User: The target is an HTH TetR-type domain-containing protein from Actinomycetes, and its site spans several helices and their neighbouring loops.

Target sequence: MRADARRNYDKLLDVADDAFDEYGADASLEEIARRAGVSIATLYRHFPERQNLLEAVFLRIADSLRDEAVTLLEAADPFEAFIAWLHSHLESGACGRGLAASVMSAKLQEGTDVNTSCHQMKQAGAELLARAQAAGQVRQGIDLGDLLLVVHGIVLVNEQVPTTADRPQRMLAVVVDGLRC

Starting minibinder: SAAEELRRLASAHWAKLMILGFSDDDNDDGLSPEERARRKAERKERNKEKRKIVKALEEEYQRRAREIRAAA

Predicted structure:
Amino acid sequence: MRADARRNYDKLLDVADDAFDEYGADASLEEIARRAGVSIATLYRHFPERQNLLEAVFLRIADSLRDEAVTLLEAADPFEAFIAWLHSHLESGACGRGLAASVMSAKLQEGTDVNTSCHQMKQAGAELLARAQAAGQVRQGIDLGDLLLVVHGIVLVNEQVPTTADRPQRMLAVVVDGLRC
Amino acid sequence: SAAEELRRLASAHWAKLMILGFSDDDNDDGLSPEERARRKAERKERNKEKRKIVKALEEEYQRRAREIRAAA
């Protein structure tokens, strides 16, 4: 990929990430192109369909969460590492306004990039969890999938009603207290 | 308003999809090779059925969204 095309691609993903976080999966592609400083034709050259852009944004978030979990495996305190990772998941754009839901068909199909990235992200997070359990800091019997669904549920609930800016974090704190041995 | 109705419809739709997609049992630790293979085949079949359900939910969501927009 040429340097100017790569720069446009990255700008589109940055703007799209912000737009999907602010307006949801139905955000205007024309507005995304305008905010990124590219023509709509340039956007469609990189992302022929809305689904391509949604999946690209989701993949970047999932890969970032995977890479963070891998880095956090080196942290001195396994509990704090796992909790930091849960906070990153909560605060990521993946949890809100339909982004993860919009890619669900791809997530459920073996061989897609979305399925692969979700699997890799969950595997890395499961290692963080296992370390905290082995250290006696987190109780046994925690299914990471259930826990991540709770994280998504926190975001979904807070989208339904007016809320204070820190309620999702306060709700996660209750969940974290429940994880302790 | 139509905007509020569309927002509620979208949130309900997204919640259904998230619940459907997150209830995977991915842990095969401690299983024999035969049990692991059987569990993998069962997951593939469940995911195929889930994708059919996702498609049906998406079609219903789009239909209801069109009705809300048309009524506005």
């Amino acid at each position: 990929m040429r340097a100017d095309a790569r720069r446009n691609y990255d700008k589109l993903l940055d703007v799209a990430d912000d737009a999907f976080d602010e307006y949801g999966a139905d955000a205007s592609l024309e507005e995304i192109a305008r905010r990124a400083g590219v023509s709509i034709a340039t956007l469609y050259r990189h992302f022929p369909e809305r689904q391509n852009l949604l999946e690209a944004v989701f993949l970047r978030i999932a890969d970032s969460l995977r890479d963070e979990a891998v880095t956090l495996l080196e942290a001195a305190d396994p509990f704090e590492a796992f909790i930091a990772w849960l906070h990153s998941h909560l605060e990521s754009g993946a949890c809100g306004r339909g982004l993860a839901a919009s890619v669900m068909s791809a997530k459920l199909q073996e061989g897609t990039d979305v399925n692969t990235s979700c699997h890799q992200m969950k595997q890395a997070g499961a290692e963080l969890l296992a370390r905290a359990q082995a250290a006696g800091q987190v109780r046994q019997g925690i299914d990471l999938g259930d826990l991540l669904l709770v994280v998504h549920g926190i975001v979904l609930v807070n989208e339904q009603v007016p809320t204070t800016a820190d309620r999702p974090q306060r709700m996660l704190a209750v969940v974290v207290d429940g994880l302790r041995c | 308003s139509a905007a509020e109705e569309l927002r509620r419809l979208a949130s309900a739709h997204w919640a259904k999809l998230m619940i459907l997609g997150f209830s995977d049992d991915d842990n095969d630790d401690g299983l024999s090779p035969e049990e692991r293979a059987r569990r993998k085949a069962e997951r593939k079949e469940r995911n195929k059925e889930k994708r059919k359900i996702v498609k049906a939910l998406e079609e219903e969501y789009q239909r209801r969204a069109r009705e809300i927009r048309a009524a506005a």

How do they meet?

Model: The structures and binding changes here all come from computation, not from experiment. On the binder's first helix, W14, L17 and M18 gather around target A101, and F22 lies against target L148 and L149. In the binder's loop, D26 forms a salt bridge with target K122, while N47, K50 and R51 on its second helix meet target L108.

Each trial alters the template, meaning the best binder so far. The binder has 72 residues, so higher numbers always belong to the target.

User: What do L17K, M18E and K44S do together?

Model: The design is predicted to bind worse. Binder L17 and M18 cover a largely nonpolar patch around target A101 and M104, whereas K44 has no stable partner. The variant cannot be placed reliably. Burying charges in that patch is probably costly, though no substitution is tested alone.

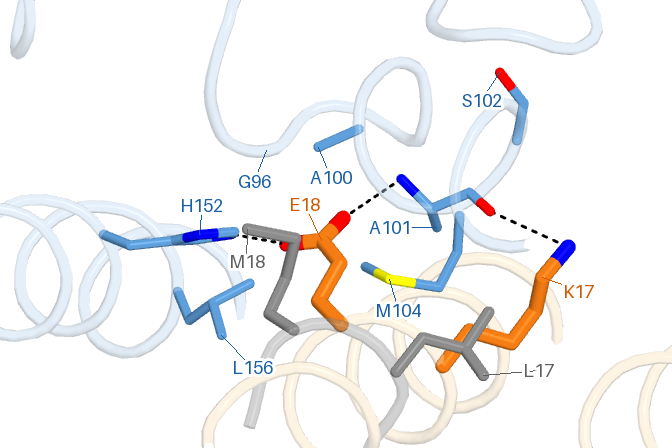
M18E and L17K near target A101, M104 and H152, with old side chains gray, new ones orange and target residues blue. The close-ups each come from a single predicted structure, whose polar contacts are dashed; the text follows the consensus of the predictions, so the two can differ.

User: What about G21F, in the first helix?

Model: Predicted binding is worse. The glycine backbone hydrogen-bonds to target K107, and with phenylalanine no dependable arrangement emerges. Such a close approach may leave no room for a ring.

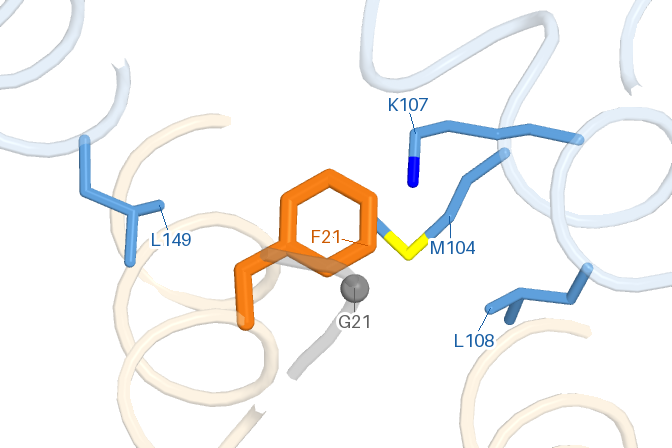
G21F with target M104, K107 and L108.

User: And D29F, in the loop?

Model: This one is predicted to bind better. The aspartate has no lasting contact, but phenylalanine rests against target E127 and A130. It plausibly adds a nonpolar anchor by covering the alanine methyl and the glutamate's carbon chain. D29F enters the template.

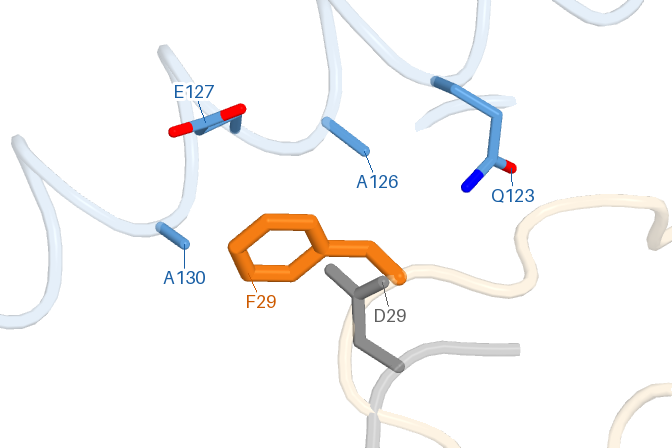
D29F near target E127 and A130, with the old binder laid onto the new pose.

User: How does F22L fare, at the end of the first helix?

Model: It is predicted to bind worse. In this template, F22 contacts target A100, M104, K107 and H152. Leucine keeps H152 and reaches L149 but leaves the others, and binder G21 loses its hydrogen bond to K107. A branched side chain may fit here less comfortably than a flat ring.

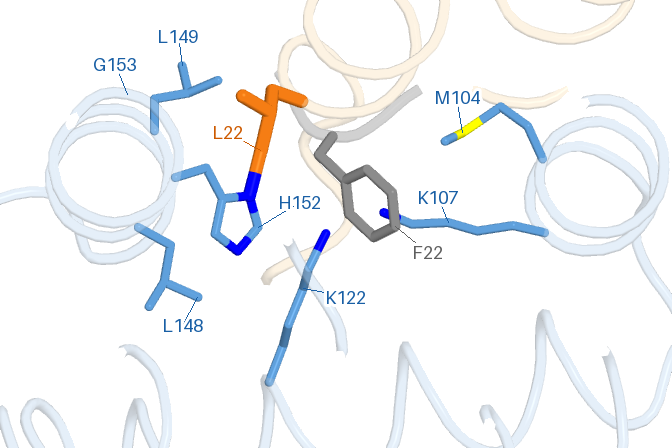
F22L among target M104, K107, L149 and H152.

User: What happens with S23P, in the loop?

Model: Predicted binding is about the same, so the template stays. Serine only grazes target L149, and proline has no consistent partner. The bond from binder G21 to K107 disappears here too, suggesting that it is dispensable.

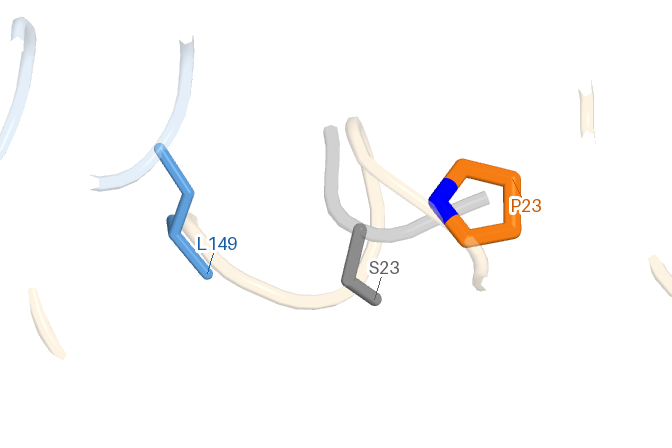
S23P beside target L149.

User: What if F22R puts a charge at position 22?

Model: Little change is predicted. Arginine leaves the ring's partners, forms salt bridges with target D143 and D146, and lies along G145 and L149. Charge pairing may repay the lost aromatic packing. The template keeps F22.

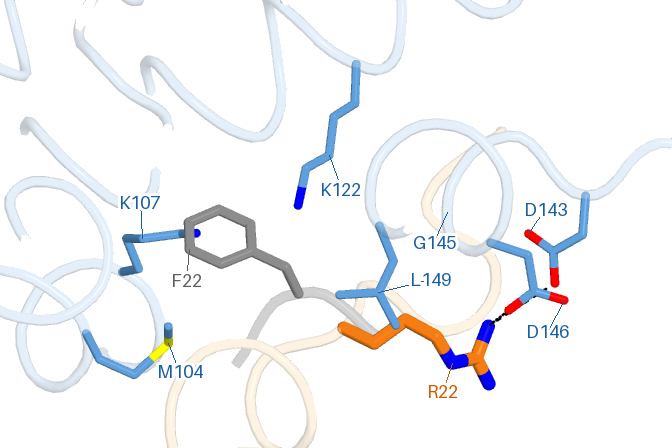
F22R with target D143, D146 and L149.

User: And F22K?

Model: It is expected to bind about as well as the template and is not adopted. Lysine reaches the same target aspartates, with its carbon chain against L149. A long, positive side chain seems to offer a second way of using this position.

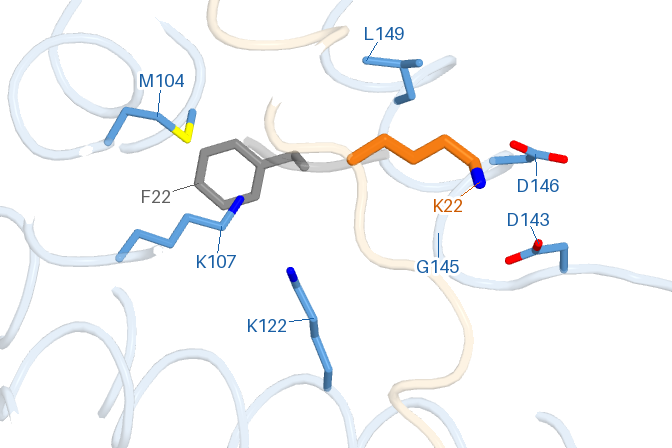
F22K with target D143, G145 and D146.

User: What does the shorter side chain of F22N do?

Model: Predicted binding holds level, and F22 stays. Asparagine trades the ring's packing for hydrogen bonds to target K107 and K122. Perhaps the polar replacements break even because each gains polar bonds, which leucine's side chain cannot make.

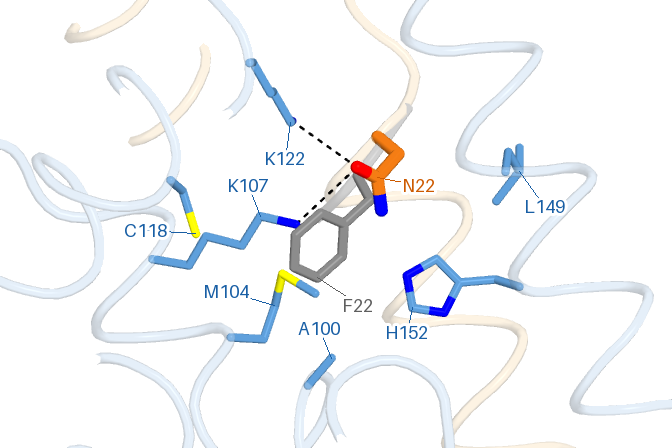
F22N near target K107, K122 and H152.

User: How about A15E, K50R and R51H?

Model: Together they are predicted to bind worse. On the second helix, R50 keeps the contact with target L108, but H51 swaps arginine's hydrogen bond to the L108 backbone for one to S105. On the first, position 15 goes from brushing target L156 to brushing Q160, and binder S11 loses its bond to Q160. Either region could be responsible.

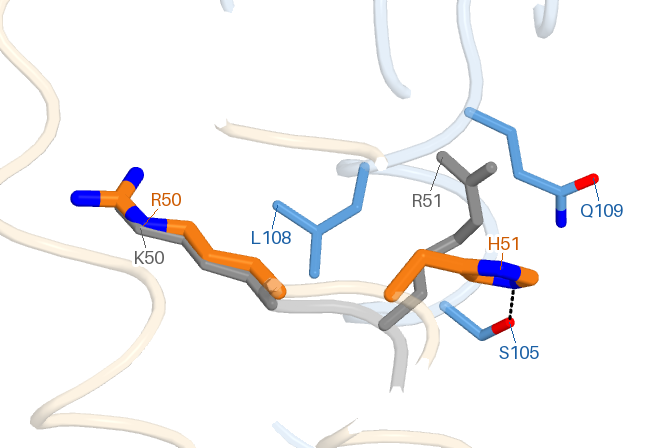
R51H and K50R with target S105, L108 and Q109.

User: What comes of W14Q, in the first helix?

Model: The prediction is essentially unchanged, so W14 remains. Tryptophan lies against target R97, G98 and A101; glutamine keeps G98 and A101 and adds L156. The large ring appears unnecessary in this template.

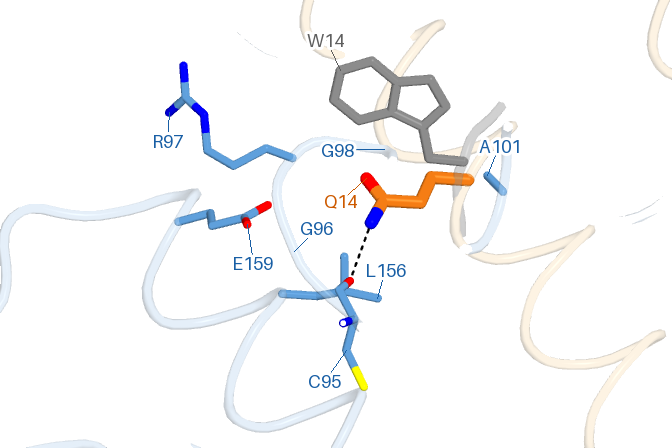
W14Q near target R97, G98, A101 and L156.

User: And M18I with D26K and D28K?

Model: That combination is predicted to bind worse. Isoleucine retains methionine's contacts with target A100 and H152. In the binder's loop, however, position 26 loses its salt bridge to K122, and position 28 lets go of H119 and Q123. Reversing charges beside a target lysine is the likelier cause, although isoleucine is not cleared.

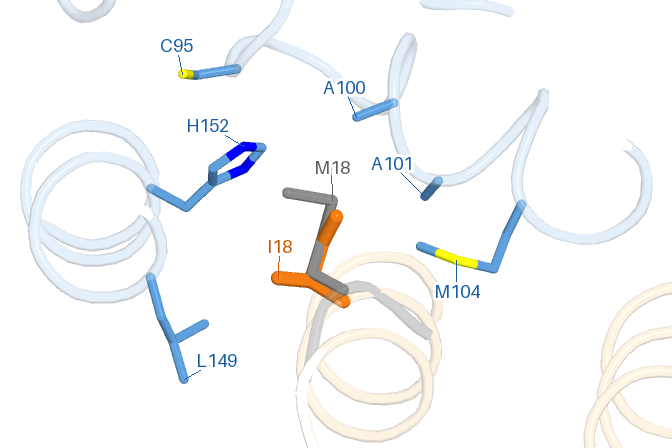
M18I with target A100, A101 and H152.

User: What does F29I do in the loop?

Model: It leaves predicted binding about where it is, and F29 stays. Isoleucine touches target A126 and E127, where the ring touches E127 and A130. This suggests that nonpolar bulk matters more here than aromaticity.

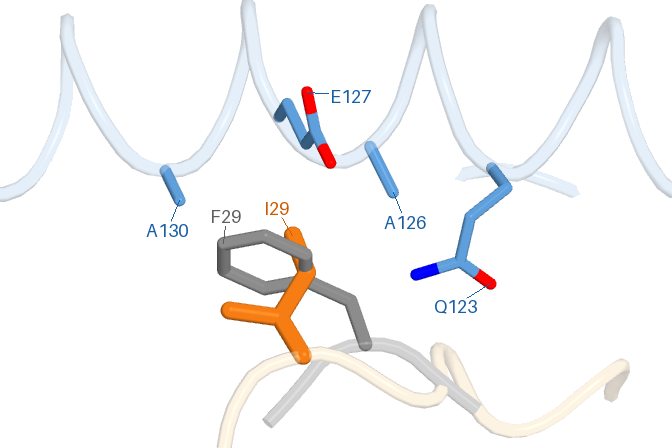
F29I beside target A126, E127 and A130.

User: And R43K, in the second helix?

Model: The variant is predicted to bind worse. Arginine only skims target H119, and lysine keeps the charge without any regular contact. So small a difference does not explain the result.

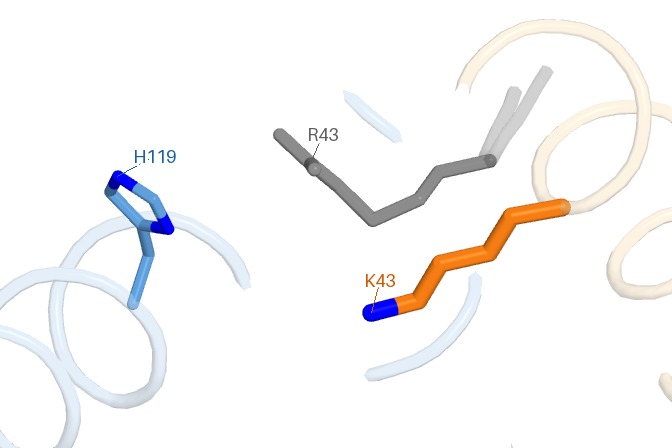
R43K near target H119.

User: What follows from F22W, F29L and N47T?

Model: Binding is predicted to be far worse. The original residues touch separate areas: F22 around target M104 and H152, F29 at E127 and A130, and N47 at L108. The variant has no trustworthy placement. Tryptophan might crowd its site while the others loosen theirs, but their effects cannot be separated.

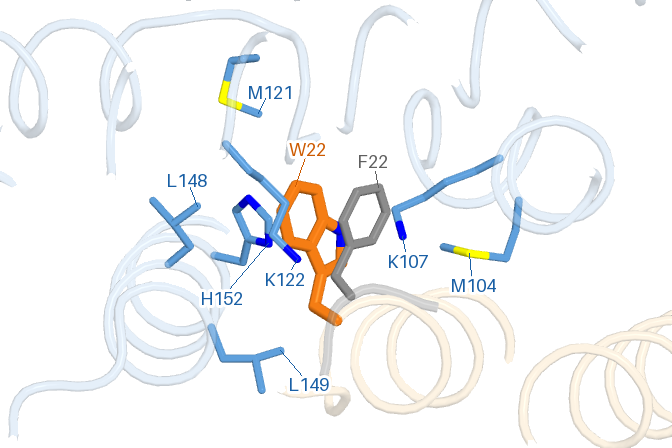
F22W among target M104, K107, L149 and H152.

User: What about F29D, K50Q and R51M?

Model: This design is also predicted to bind far worse, and its position on the target is uncertain. It undoes the earlier loop gain and replaces two second-helix residues that rest on target L108. Methionine also lacks arginine's hydrogen-bond donors. Weakening both regions at once may account for the large drop.

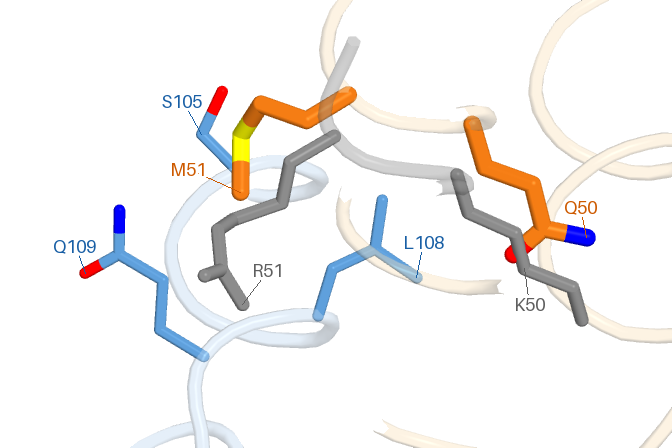
R51M and K50Q with target S105, L108 and Q109.

User: How does W14S compare?

Model: No real change is predicted, and the template stands. Serine makes only glancing contact with target G98, A101 and L156, while binder K40 picks up target E110. Again, tryptophan's packing seems replaceable.

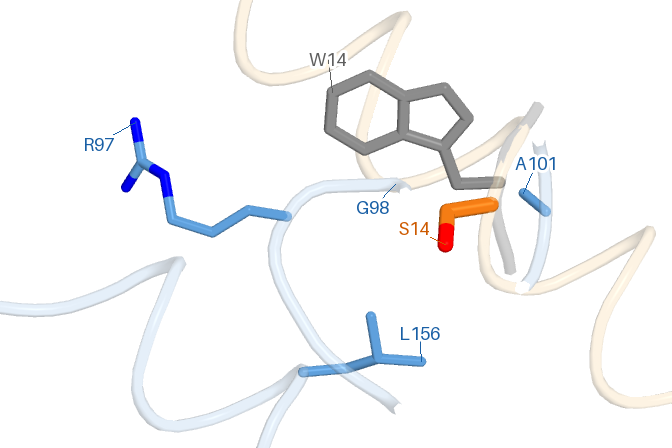
W14S near target G98, A101 and L156.

User: And M18L, in the first helix?

Model: It is predicted to bind better and joins the template. Leucine keeps target H152 and gives up A100. Nearby, binder F22 leaves K107 and gains G145, L148 and L149, so the benefit may lie in how the neighbours settle. That is tentative, since similar F22 shifts accompany trials with no gain.

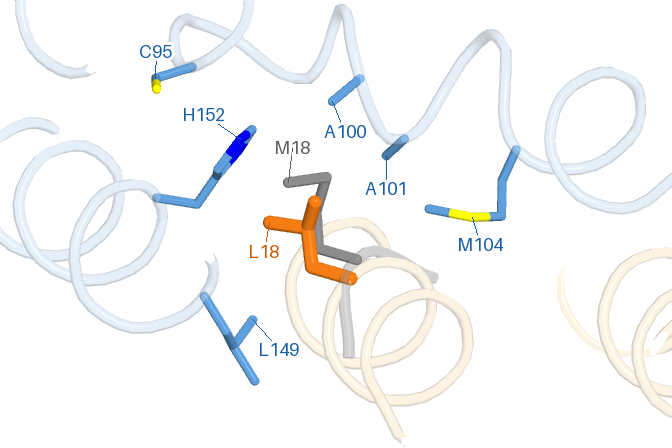
M18L with target A100, L149 and H152.

User: What do L18M, N27S and R51N do?

Model: The result is predicted to bind better and becomes the template. The binder shifts, and the restored methionine meets target C95 and L156 instead of leucine's H152. In the loop, S27 rests against K122, where asparagine only brushes Q123 and A126. N51 hydrogen-bonds to target S105, replacing arginine's contacts with L108 and Q109, and binder W14 gains a bond to the G96 backbone. The new seating may explain the gain, but no single substitution can take credit.

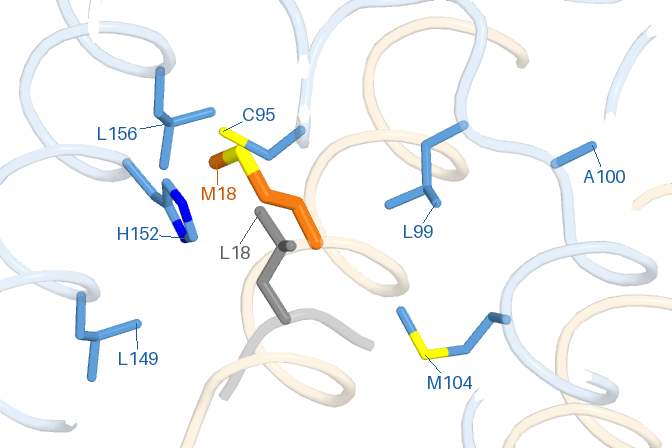
L18M with target C95, H152 and L156.

User: Which design is best overall?

Model: That latest template, which is predicted to bind far better than the start. It carries N27S, D29F and R51N, with position 18 back at methionine.

Final sequence: SAAEELRRLASAHWAKLMILGFSDDDSDFGLSPEERARRKAERKERNKEKNKIVKALEEEYQRRAREIRAAA

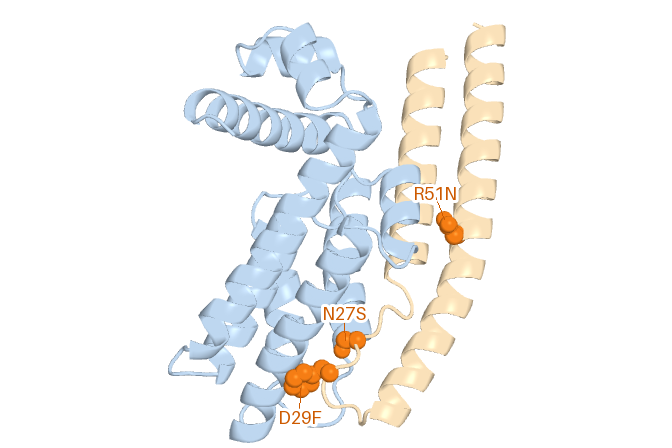
The final complex, with the target pale blue, the binder pale orange and side chains that differ from the start as orange spheres.

User: So what does this target want from a binder?

Model: On the first helix, the predictions favor nonpolar side chains at 17 and 18, facing target A100, A101, C95 and L156, and glycine at 21 beside K107. Leucine or methionine suits 18, depending on the other residues. Position 22 takes phenylalanine or a polar side chain that finds bonding partners. W14 makes broad final contacts, though smaller residues serve in an earlier template.

In the loop, they favor a hydrophobic residue at 29 against target A126, E127 and A130, with aspartates at 25, 26 and 28 near K122 and Q123. On the second helix, they favor keeping R43, N47 and K50, the latter two against L108, and a hydrogen-bonding residue at 51, with asparagine in the best design.

They argue against bulk at 21, leucine at 22, aspartate at 29 and lysine at 43. With less certainty, because the substitutions come in groups, they also disfavor charges at 17 and 18, lysines at 26 and 28, and disturbing several contact areas at once.